# Designing a minibinder for a Campylobacterales DNA-binding protein

Our target was a DNA-binding protein from Campylobacterales.

Target sequence: MNVNYNSLLPNKILFSLKEIEDLGVIKTDMAKKLIYSGFLEVVKIGNKIHISREELIRYLKENTYPAKNIA

Starting binder sequence: MSNIKLTKKEKEVVKELGESNVESAVGYAAYQARKRKENGLNELSDAQIRDYAESMIDDITDEQADLVVGIIKRELKQ

Predicted structure:
Amino acid sequence: MNVNYNSLLPNKILFSLKEIEDLGVIKTDMAKKLIYSGFLEVVKIGNKIHISREELIRYLKENTYPAKNIA
Amino acid sequence: MSNIKLTKKEKEVVKELGESNVESAVGYAAYQARKRKENGLNELSDAQIRDYAESMIDDITDEQADLVVGIIKRELKQ
Repeated sequence: MNVNYNSLLPNKILFSLKEIEDLGVIKTDMAKKLIYSGFLEVVKIGNKIHISREELIRYLKENTYPAKNIA
Repeated sequence: MSNIKLTKKEKEVVKELGESNVESAVGYAAYQARKRKENGLNELSDAQIRDYAESMIDDITDEQADLVVGIIKRELKQ
């Protein structure tokens, strides 16, 4: 069973790191670590870093692990 | 941060900006340098390094950015 992150996130194309933290998804310091470790792709507008809604959903889905699998 | 030794001015700027913020800037520049090398691109310019520092550190001054660029350049040469 997959969590539907599409229904949980605001309908915005891009999120700033502050917005992601304010939503309670990822704290800014952790988001920066994920970015420079290569786990989150960014969209820069000028020098300001944003994460696309699509990338945020991808990251959350890929890092959601079922508590138990029933074969 | 790496094992490089910081000058007195560099230690002061790390304290002013916050160790985690400077670590983010160093990490992002290193990540971008690796990506460029993997894609066969030229080394990072000073301007690119400065842009990465400014992306990771809010409200950085020009003087502070100059020092952070210097830290990053020495880290990347290791």

Every structure and every effect on binding here was predicted by computation, and none was measured.

## Helices 2 and 3 of the binder

We began with glutamate in place of Asp51, and predicted binding was greatly reduced. Asp51, on the binder's helix 3, had formed a salt bridge with the target's Lys44. Glutamate kept the charge, yet no reliable bound arrangement emerged, so perhaps its extra methylene fitted poorly. The starting design remained the current lead.

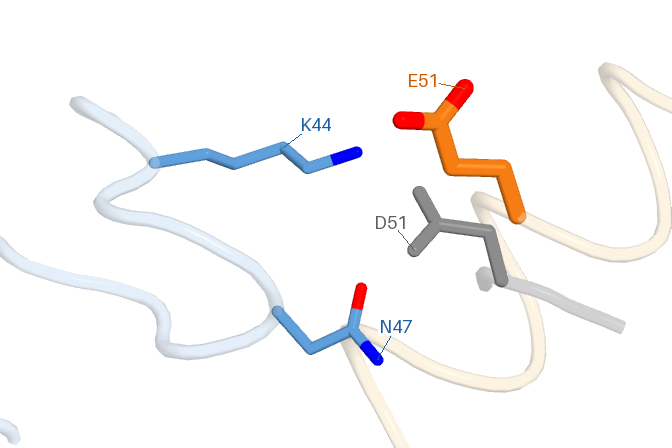
Glutamate in place of Asp51 near target Lys44 and Asn47, with the old side chain gray, the new one orange and target residues blue. In every panel, a dashed line is a polar contact in that particular model; the text goes by what most predictions agree on, which may be fewer bonds.

The next variant put methionine in place of Ser24, phenylalanine in place of Gly27, and glutamine in place of both Tyr28 and Glu54. It was computed to be strongly unfavorable, with no dependable placement. On helix 2, Ser24 had rested against target Lys32 and Tyr36, and Tyr28 against target Ile35, Tyr36 and Ile49. Gly27 and Glu54 had only grazed the target. Crowding and the loss of the ring were both plausible causes.

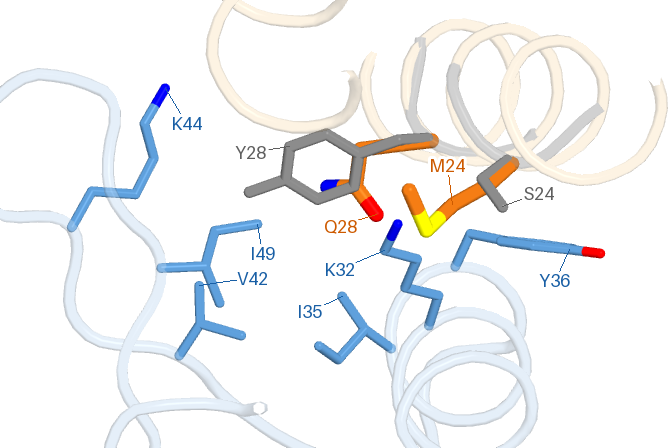
Glutamine in place of Tyr28 and methionine in place of Ser24, overlaid on the earlier pose, with target Lys32, Ile35, Tyr36 and Ile49.

With aspartate in place of Ser24 and methionine in place of Tyr28, predicted binding was again sharply reduced, and the docking was uncertain. You might expect an acid to suit target Lys32, and methionine the target's isoleucines, but a flexible chain may have been a poor substitute for a broad ring.

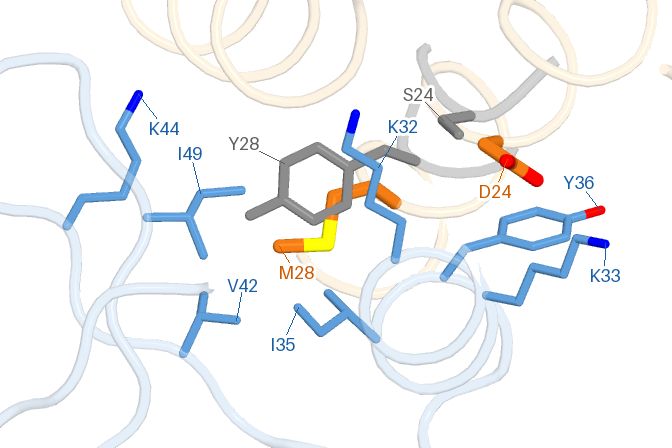
Methionine in place of Tyr28 and aspartate in place of Ser24, with target Lys32, Ile35, Tyr36 and Ile49.

Serine in place of Tyr28, on its own, was computed to be highly unfavorable. This single change left the binder without a convincing position, probably because serine was too small and polar to cover the target's Ile35, Tyr36 and Ile49.

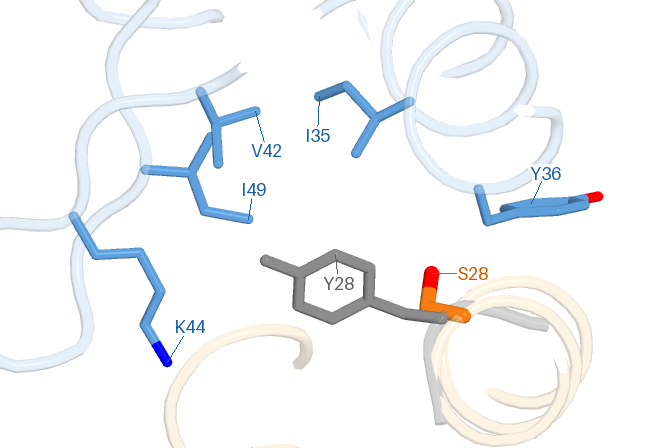
Serine in place of Tyr28, overlaid on the earlier pose, with target Ile35, Tyr36 and Ile49.

## The binder's loops and position 24

Proline in place of Ile60 improved predicted binding. Neither residue made a lasting contact with the target, so contacts offered no explanation, although proline may have stiffened this loop. The variant became the current lead.

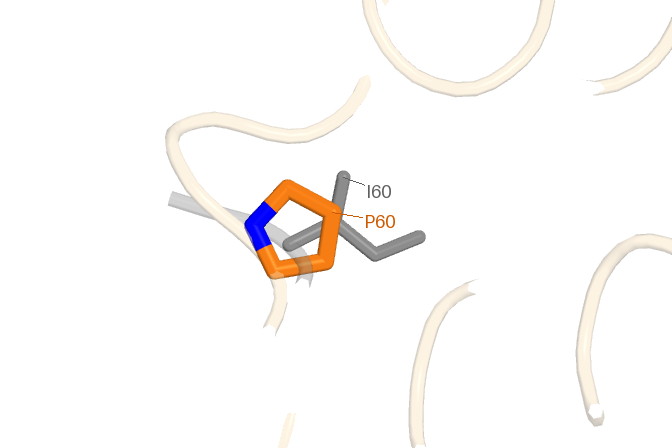
Proline in place of Ile60, with no target residue near enough to show.

Then came isoleucine in place of Val14, alanine in place of Ser24, lysine in place of Glu38 and glutamate in place of Asp51, which together reduced predicted binding. Positions 14 and 38, on helices 1 and 2, stayed out of steady contact, and Ala24 kept serine's partners. In the current lead Asp51 only brushed target Lys44 and Asn47, and Glu51 brushed just Asn47. Its earlier showing made glutamate the natural suspect, though it was not isolated here.

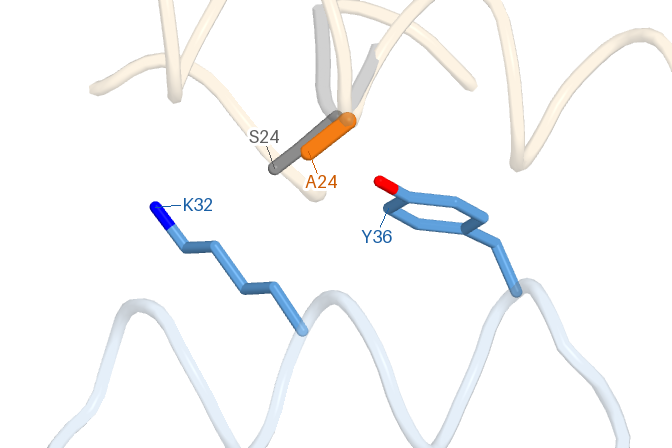
Alanine in place of Ser24, with target Lys32 and Tyr36.

Alanine in place of Ser24, now paired with valine in place of Leu44, was computed to be favorable. Ala24 again lay against target Lys32 and Tyr36, while loop position 44 had no regular partner before or after. Alanine favors helices and may have suited the lysine's hydrocarbon stem and the tyrosine's ring, but the credit belonged to the pair. Both joined Pro60 in the current lead.

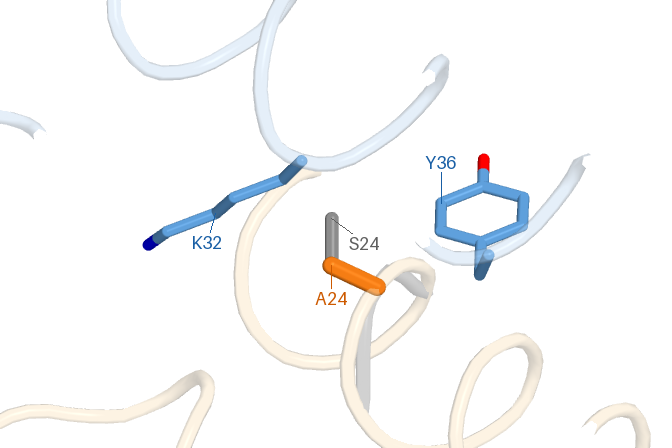
Alanine in place of Ser24, beside the target's Lys32 and Tyr36.

## Around the target's Tyr36

Serine in place of Tyr31 with leucine in place of Asp51 greatly reduced predicted binding, leaving no trustworthy complex. Tyr31, on helix 2, had leaned on target Tyr36 and Gly38, and in the current lead Asp51 had again paired with target Lys44. Losing either the ring or the charge could have been responsible.

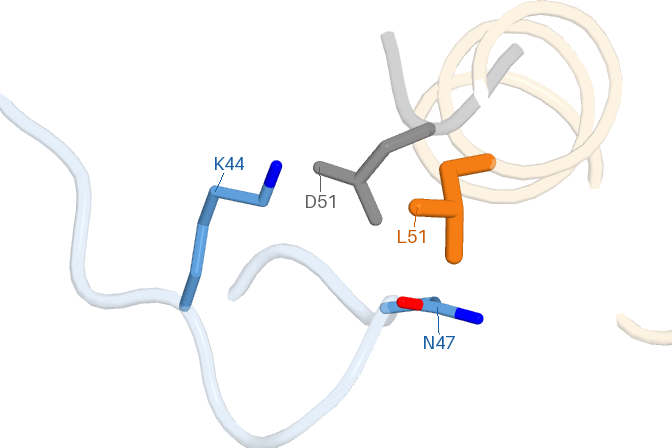
Leucine in place of Asp51, with target Lys44 and Asn47.

With phenylalanine in place of Tyr31 and threonine in place of Glu54, predicted binding was essentially unchanged. Phe31 still met target Tyr36 and Gly38, suggesting that the hydroxyl was dispensable, and Thr54 preserved helix 3's hydrogen bond from that position to target Asn47. Neither change was kept.

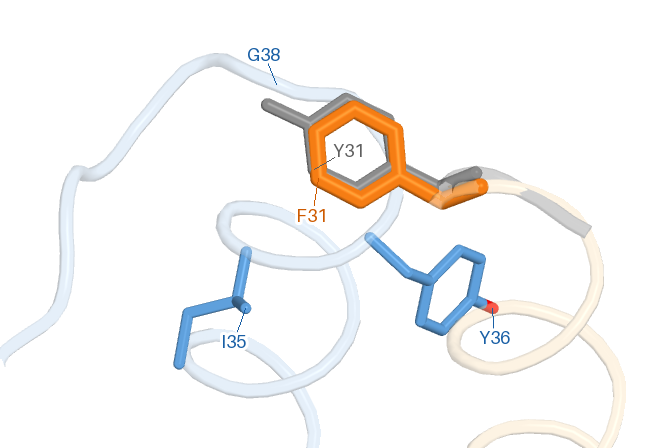
Phenylalanine in place of Tyr31, with target Ile35, Tyr36 and Gly38.

Glycine in place of Tyr28 together with lysine in place of Tyr31 was computed to be very unfavorable. Both rings that had met target Tyr36 were gone, and the binder could not be placed with confidence. Glycine may also have loosened the helix.

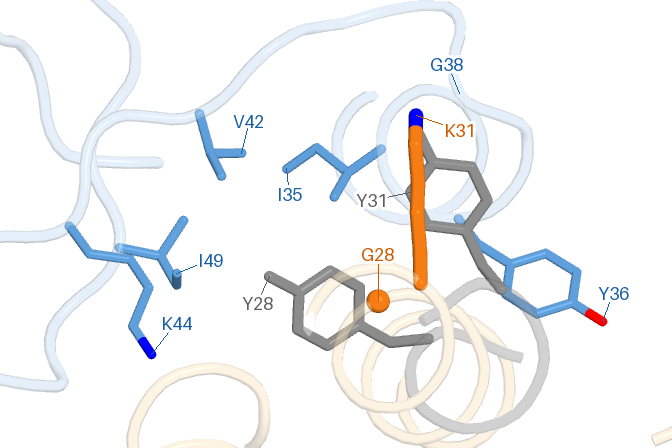
Glycine in place of Tyr28 and lysine in place of Tyr31, with target Ile35, Tyr36, Gly38 and Ile49.

Methionine in place of Gly27 and histidine in place of Tyr31 left predicted binding about unchanged. Methionine pressed against target Tyr36, which glycine had hardly reached. Histidine lost target Gly38 but stayed against Tyr36 and hydrogen-bonded to its backbone, and binder Asp59 gained a salt bridge to target Lys48. Notice that these new contacts brought no net gain, so the current lead stood.

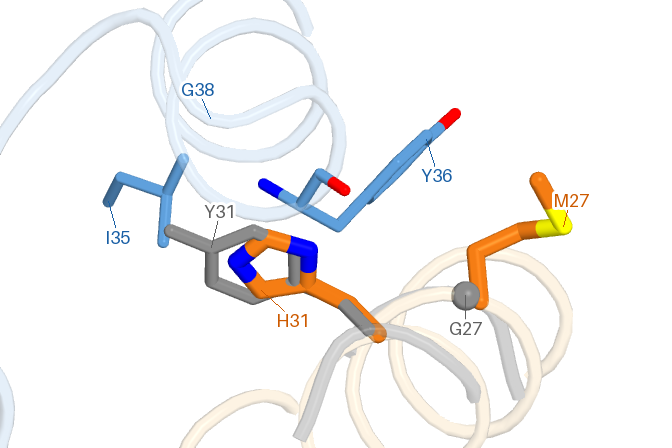
Histidine in place of Tyr31 and methionine in place of Gly27, with target Ile35, Tyr36 and Gly38.

Leucine in place of Ser20 plus glutamine in place of Tyr31 was computed to be unfavorable. On helix 2, Ser20's hydrogen bond to target Asp29 gave way to a greasy side chain against that acid. Gln31 traded the ring's packing for a hydrogen bond to the backbone of target Ile35. Either exchange might have been costly.

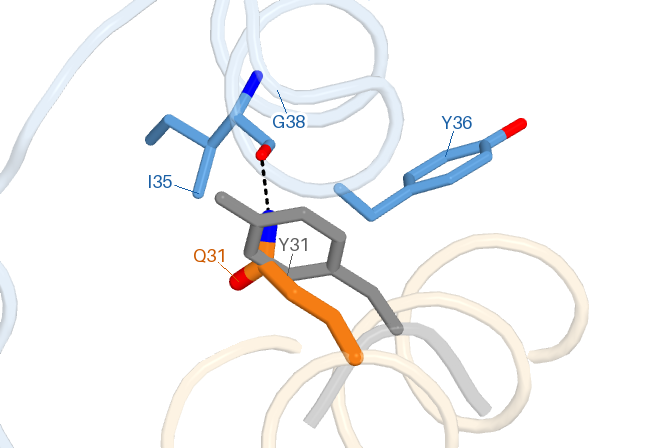
Glutamine in place of Tyr31, with target Ile35, Tyr36 and Gly38.

## Around the target's Lys44 and Ile49

The following variant had proline in place of Ala24, threonine in place of Tyr28, phenylalanine in place of Tyr52 and alanine in place of Glu54. Predicted binding was steeply reduced, with no clear binding mode. Proline could have distorted helix 2, threonine lacked the ring that had reached target Ile49, and alanine's side chain could not hydrogen-bond to target Asn47. We could not separate these effects.

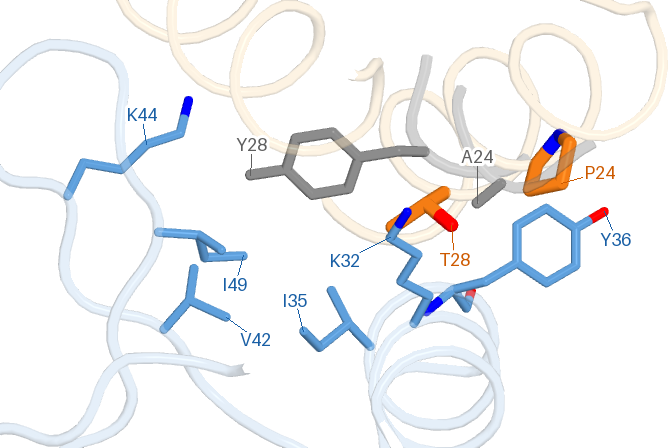
Threonine in place of Tyr28 and proline in place of Ala24, with target Lys32, Ile35, Tyr36 and Ile49.

Methionine in place of Tyr52 reduced predicted binding. This helix 3 tyrosine had only skimmed target Lys44, and methionine made no consistent contact. But binder Tyr28 also lost its packing against target Ile49, so Tyr52 may have helped hold that ring in position.

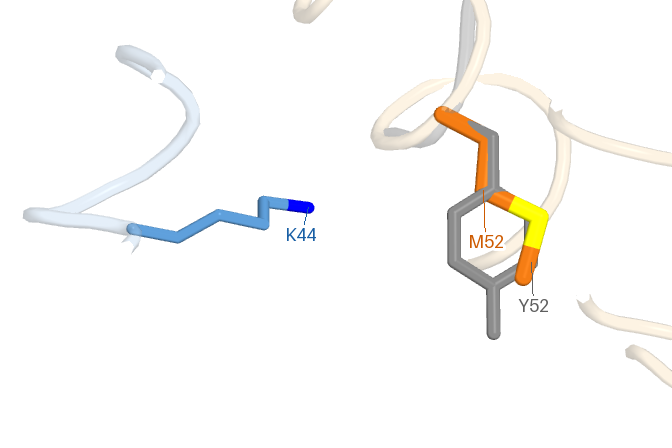
Methionine in place of Tyr52, with target Lys44.

Glutamine in place of Asn21 with glutamate in place of Tyr28 was computed to be strongly unfavorable. Position 21, on helix 2, lost its hydrogen bond to target Lys32, and Glu28 made only glancing contacts, as you might expect of a charge facing a hydrophobic patch. The damage extended to helix 3, where Asp51 and Ser55 lost their polar links to target Lys44, and Glu54 its bond to target Asn47.

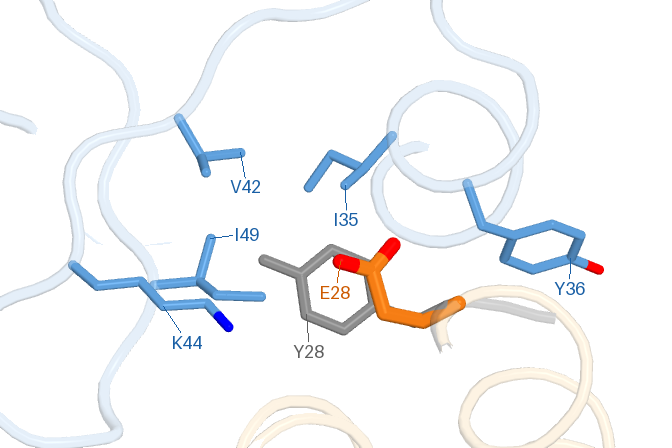
Glutamate in place of Tyr28, with target Ile35, Tyr36, Lys44 and Ile49.

With glycine in place of Glu54 and tyrosine in place of Ser55, predicted binding was reduced. Ser55 had hydrogen-bonded to target Lys44 and the backbone of target Asn47, whereas tyrosine simply lay against them and target Ile49. Glu54's hydrogen bond went too, as did binder Tyr28's contact with Ile49. A new salt bridge from binder Asp58 to target Lys48 apparently did not compensate.

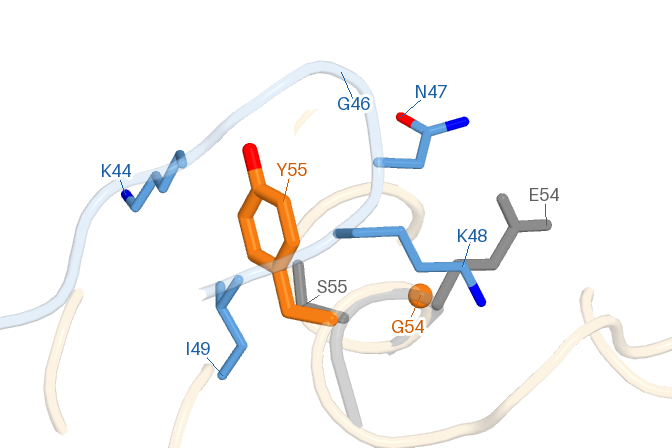
Tyrosine in place of Ser55 and glycine in place of Glu54, with target Lys44, Asn47, Lys48 and Ile49.

## Binder position 31 and its neighbors

Aspartate in place of Tyr31 greatly reduced predicted binding. The short acid scarcely reached target Ile35 and Tyr36, and probably suited that nonpolar surface poorly. Elsewhere, binder Ser20 lost its hydrogen bond to target Asp29, and binder Tyr28 its packing against Tyr36.

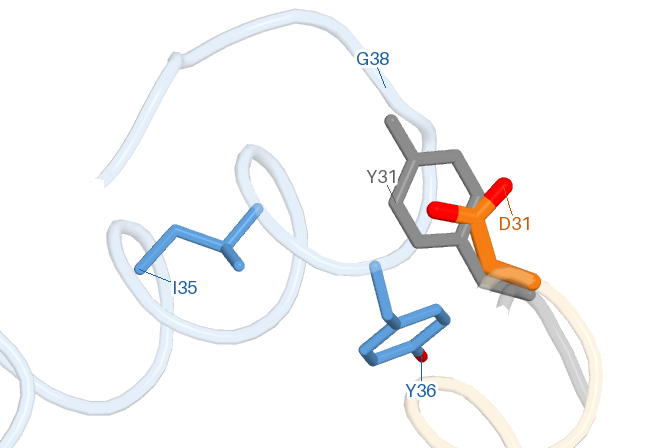
Aspartate in place of Tyr31, with target Ile35, Tyr36 and Gly38.

Another variant combined isoleucine in place of Val26, leucine in place of Tyr31, glutamate in place of Asp59 and lysine in place of Gly70. It was computed to be favorable and became the current lead. Leu31 kept a hydrophobic contact with target Tyr36, though none with Gly38. Positions 26 and 70, on helices 2 and 4, had no persistent target contact either way. Loop position 59 lost a faint touch on target Lys48, and binder Tyr28 stopped packing against Tyr36. The contacts did not explain the gain, and no single change could claim it.

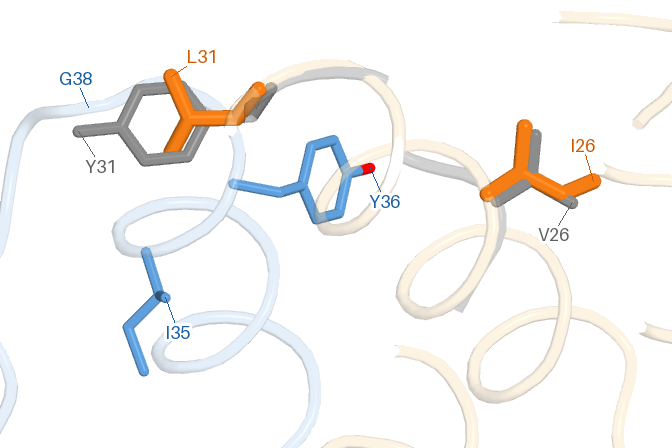
Leucine in place of Tyr31 and isoleucine in place of Val26, with target Ile35, Tyr36 and Gly38.

Lysine in place of Arg34 left predicted binding effectively unchanged. The change preserved the charge at a helix 2 position where neither residue steadily engaged the target, and it was not carried forward.

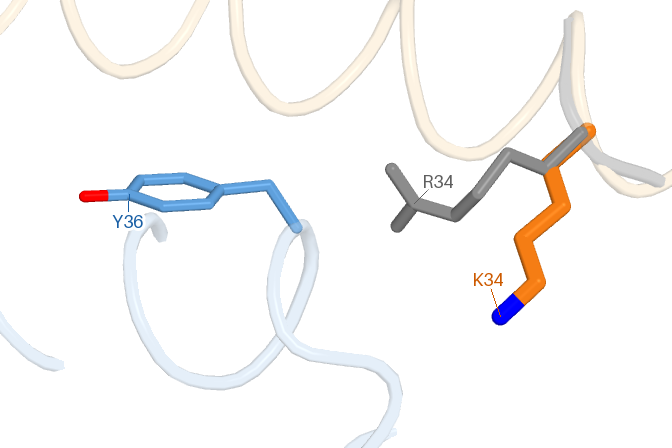
Lysine in place of Arg34, with target Tyr36.

## The interface as a whole

The best design overall carried Ala24, Ile26, Leu31, Val44, Glu59, Pro60 and Lys70. Its predicted binding was greatly improved over the start, and its interface was modelled with confidence.

Final binder sequence: MSNIKLTKKEKEVVKELGESNVEAAIGYAALQARKRKENGLNEVSDAQIRDYAESMIDEPTDEQADLVVKIIKRELKQ

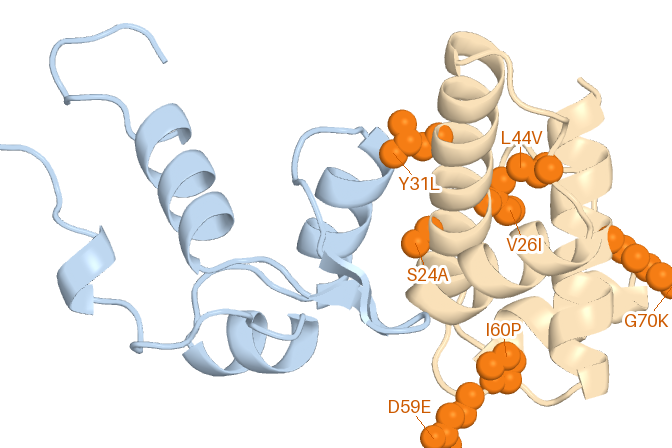
The whole final complex, with the target pale blue, the binder pale orange and side chains that differ from the start as orange spheres.

So what did this target want? The predictions favored tyrosine at binder position 28, covering target Ile35 and Ile49, perhaps supported by binder Tyr52. At position 31 they favored a ring or a sizeable hydrophobic side chain against target Tyr36: besides tyrosine, phenylalanine, histidine and leucine were all accommodated, each alongside other changes. At position 24 they favored a small residue against target Lys32 and Tyr36, alanine in the best design.

Around that patch, the favored design made polar contacts. Binder Asp51 and Ser55 held target Lys44, while binder Glu54 and Ser55 hydrogen-bonded to target Asn47. Binder Ser20, Asn21 and Asp58 paired with target Asp29, Lys32 and Lys48, respectively. Proline at loop position 60 was favored even without a steady contact.

The predictions argued against every tested replacement of Tyr28, and against aspartate at 31, glutamate at 51 and methionine at 52. Less certainly, because other changes came with them, they also disfavored serine, lysine or glutamine at 31, proline at 24, leucine at 20 and a bulky ring at 55.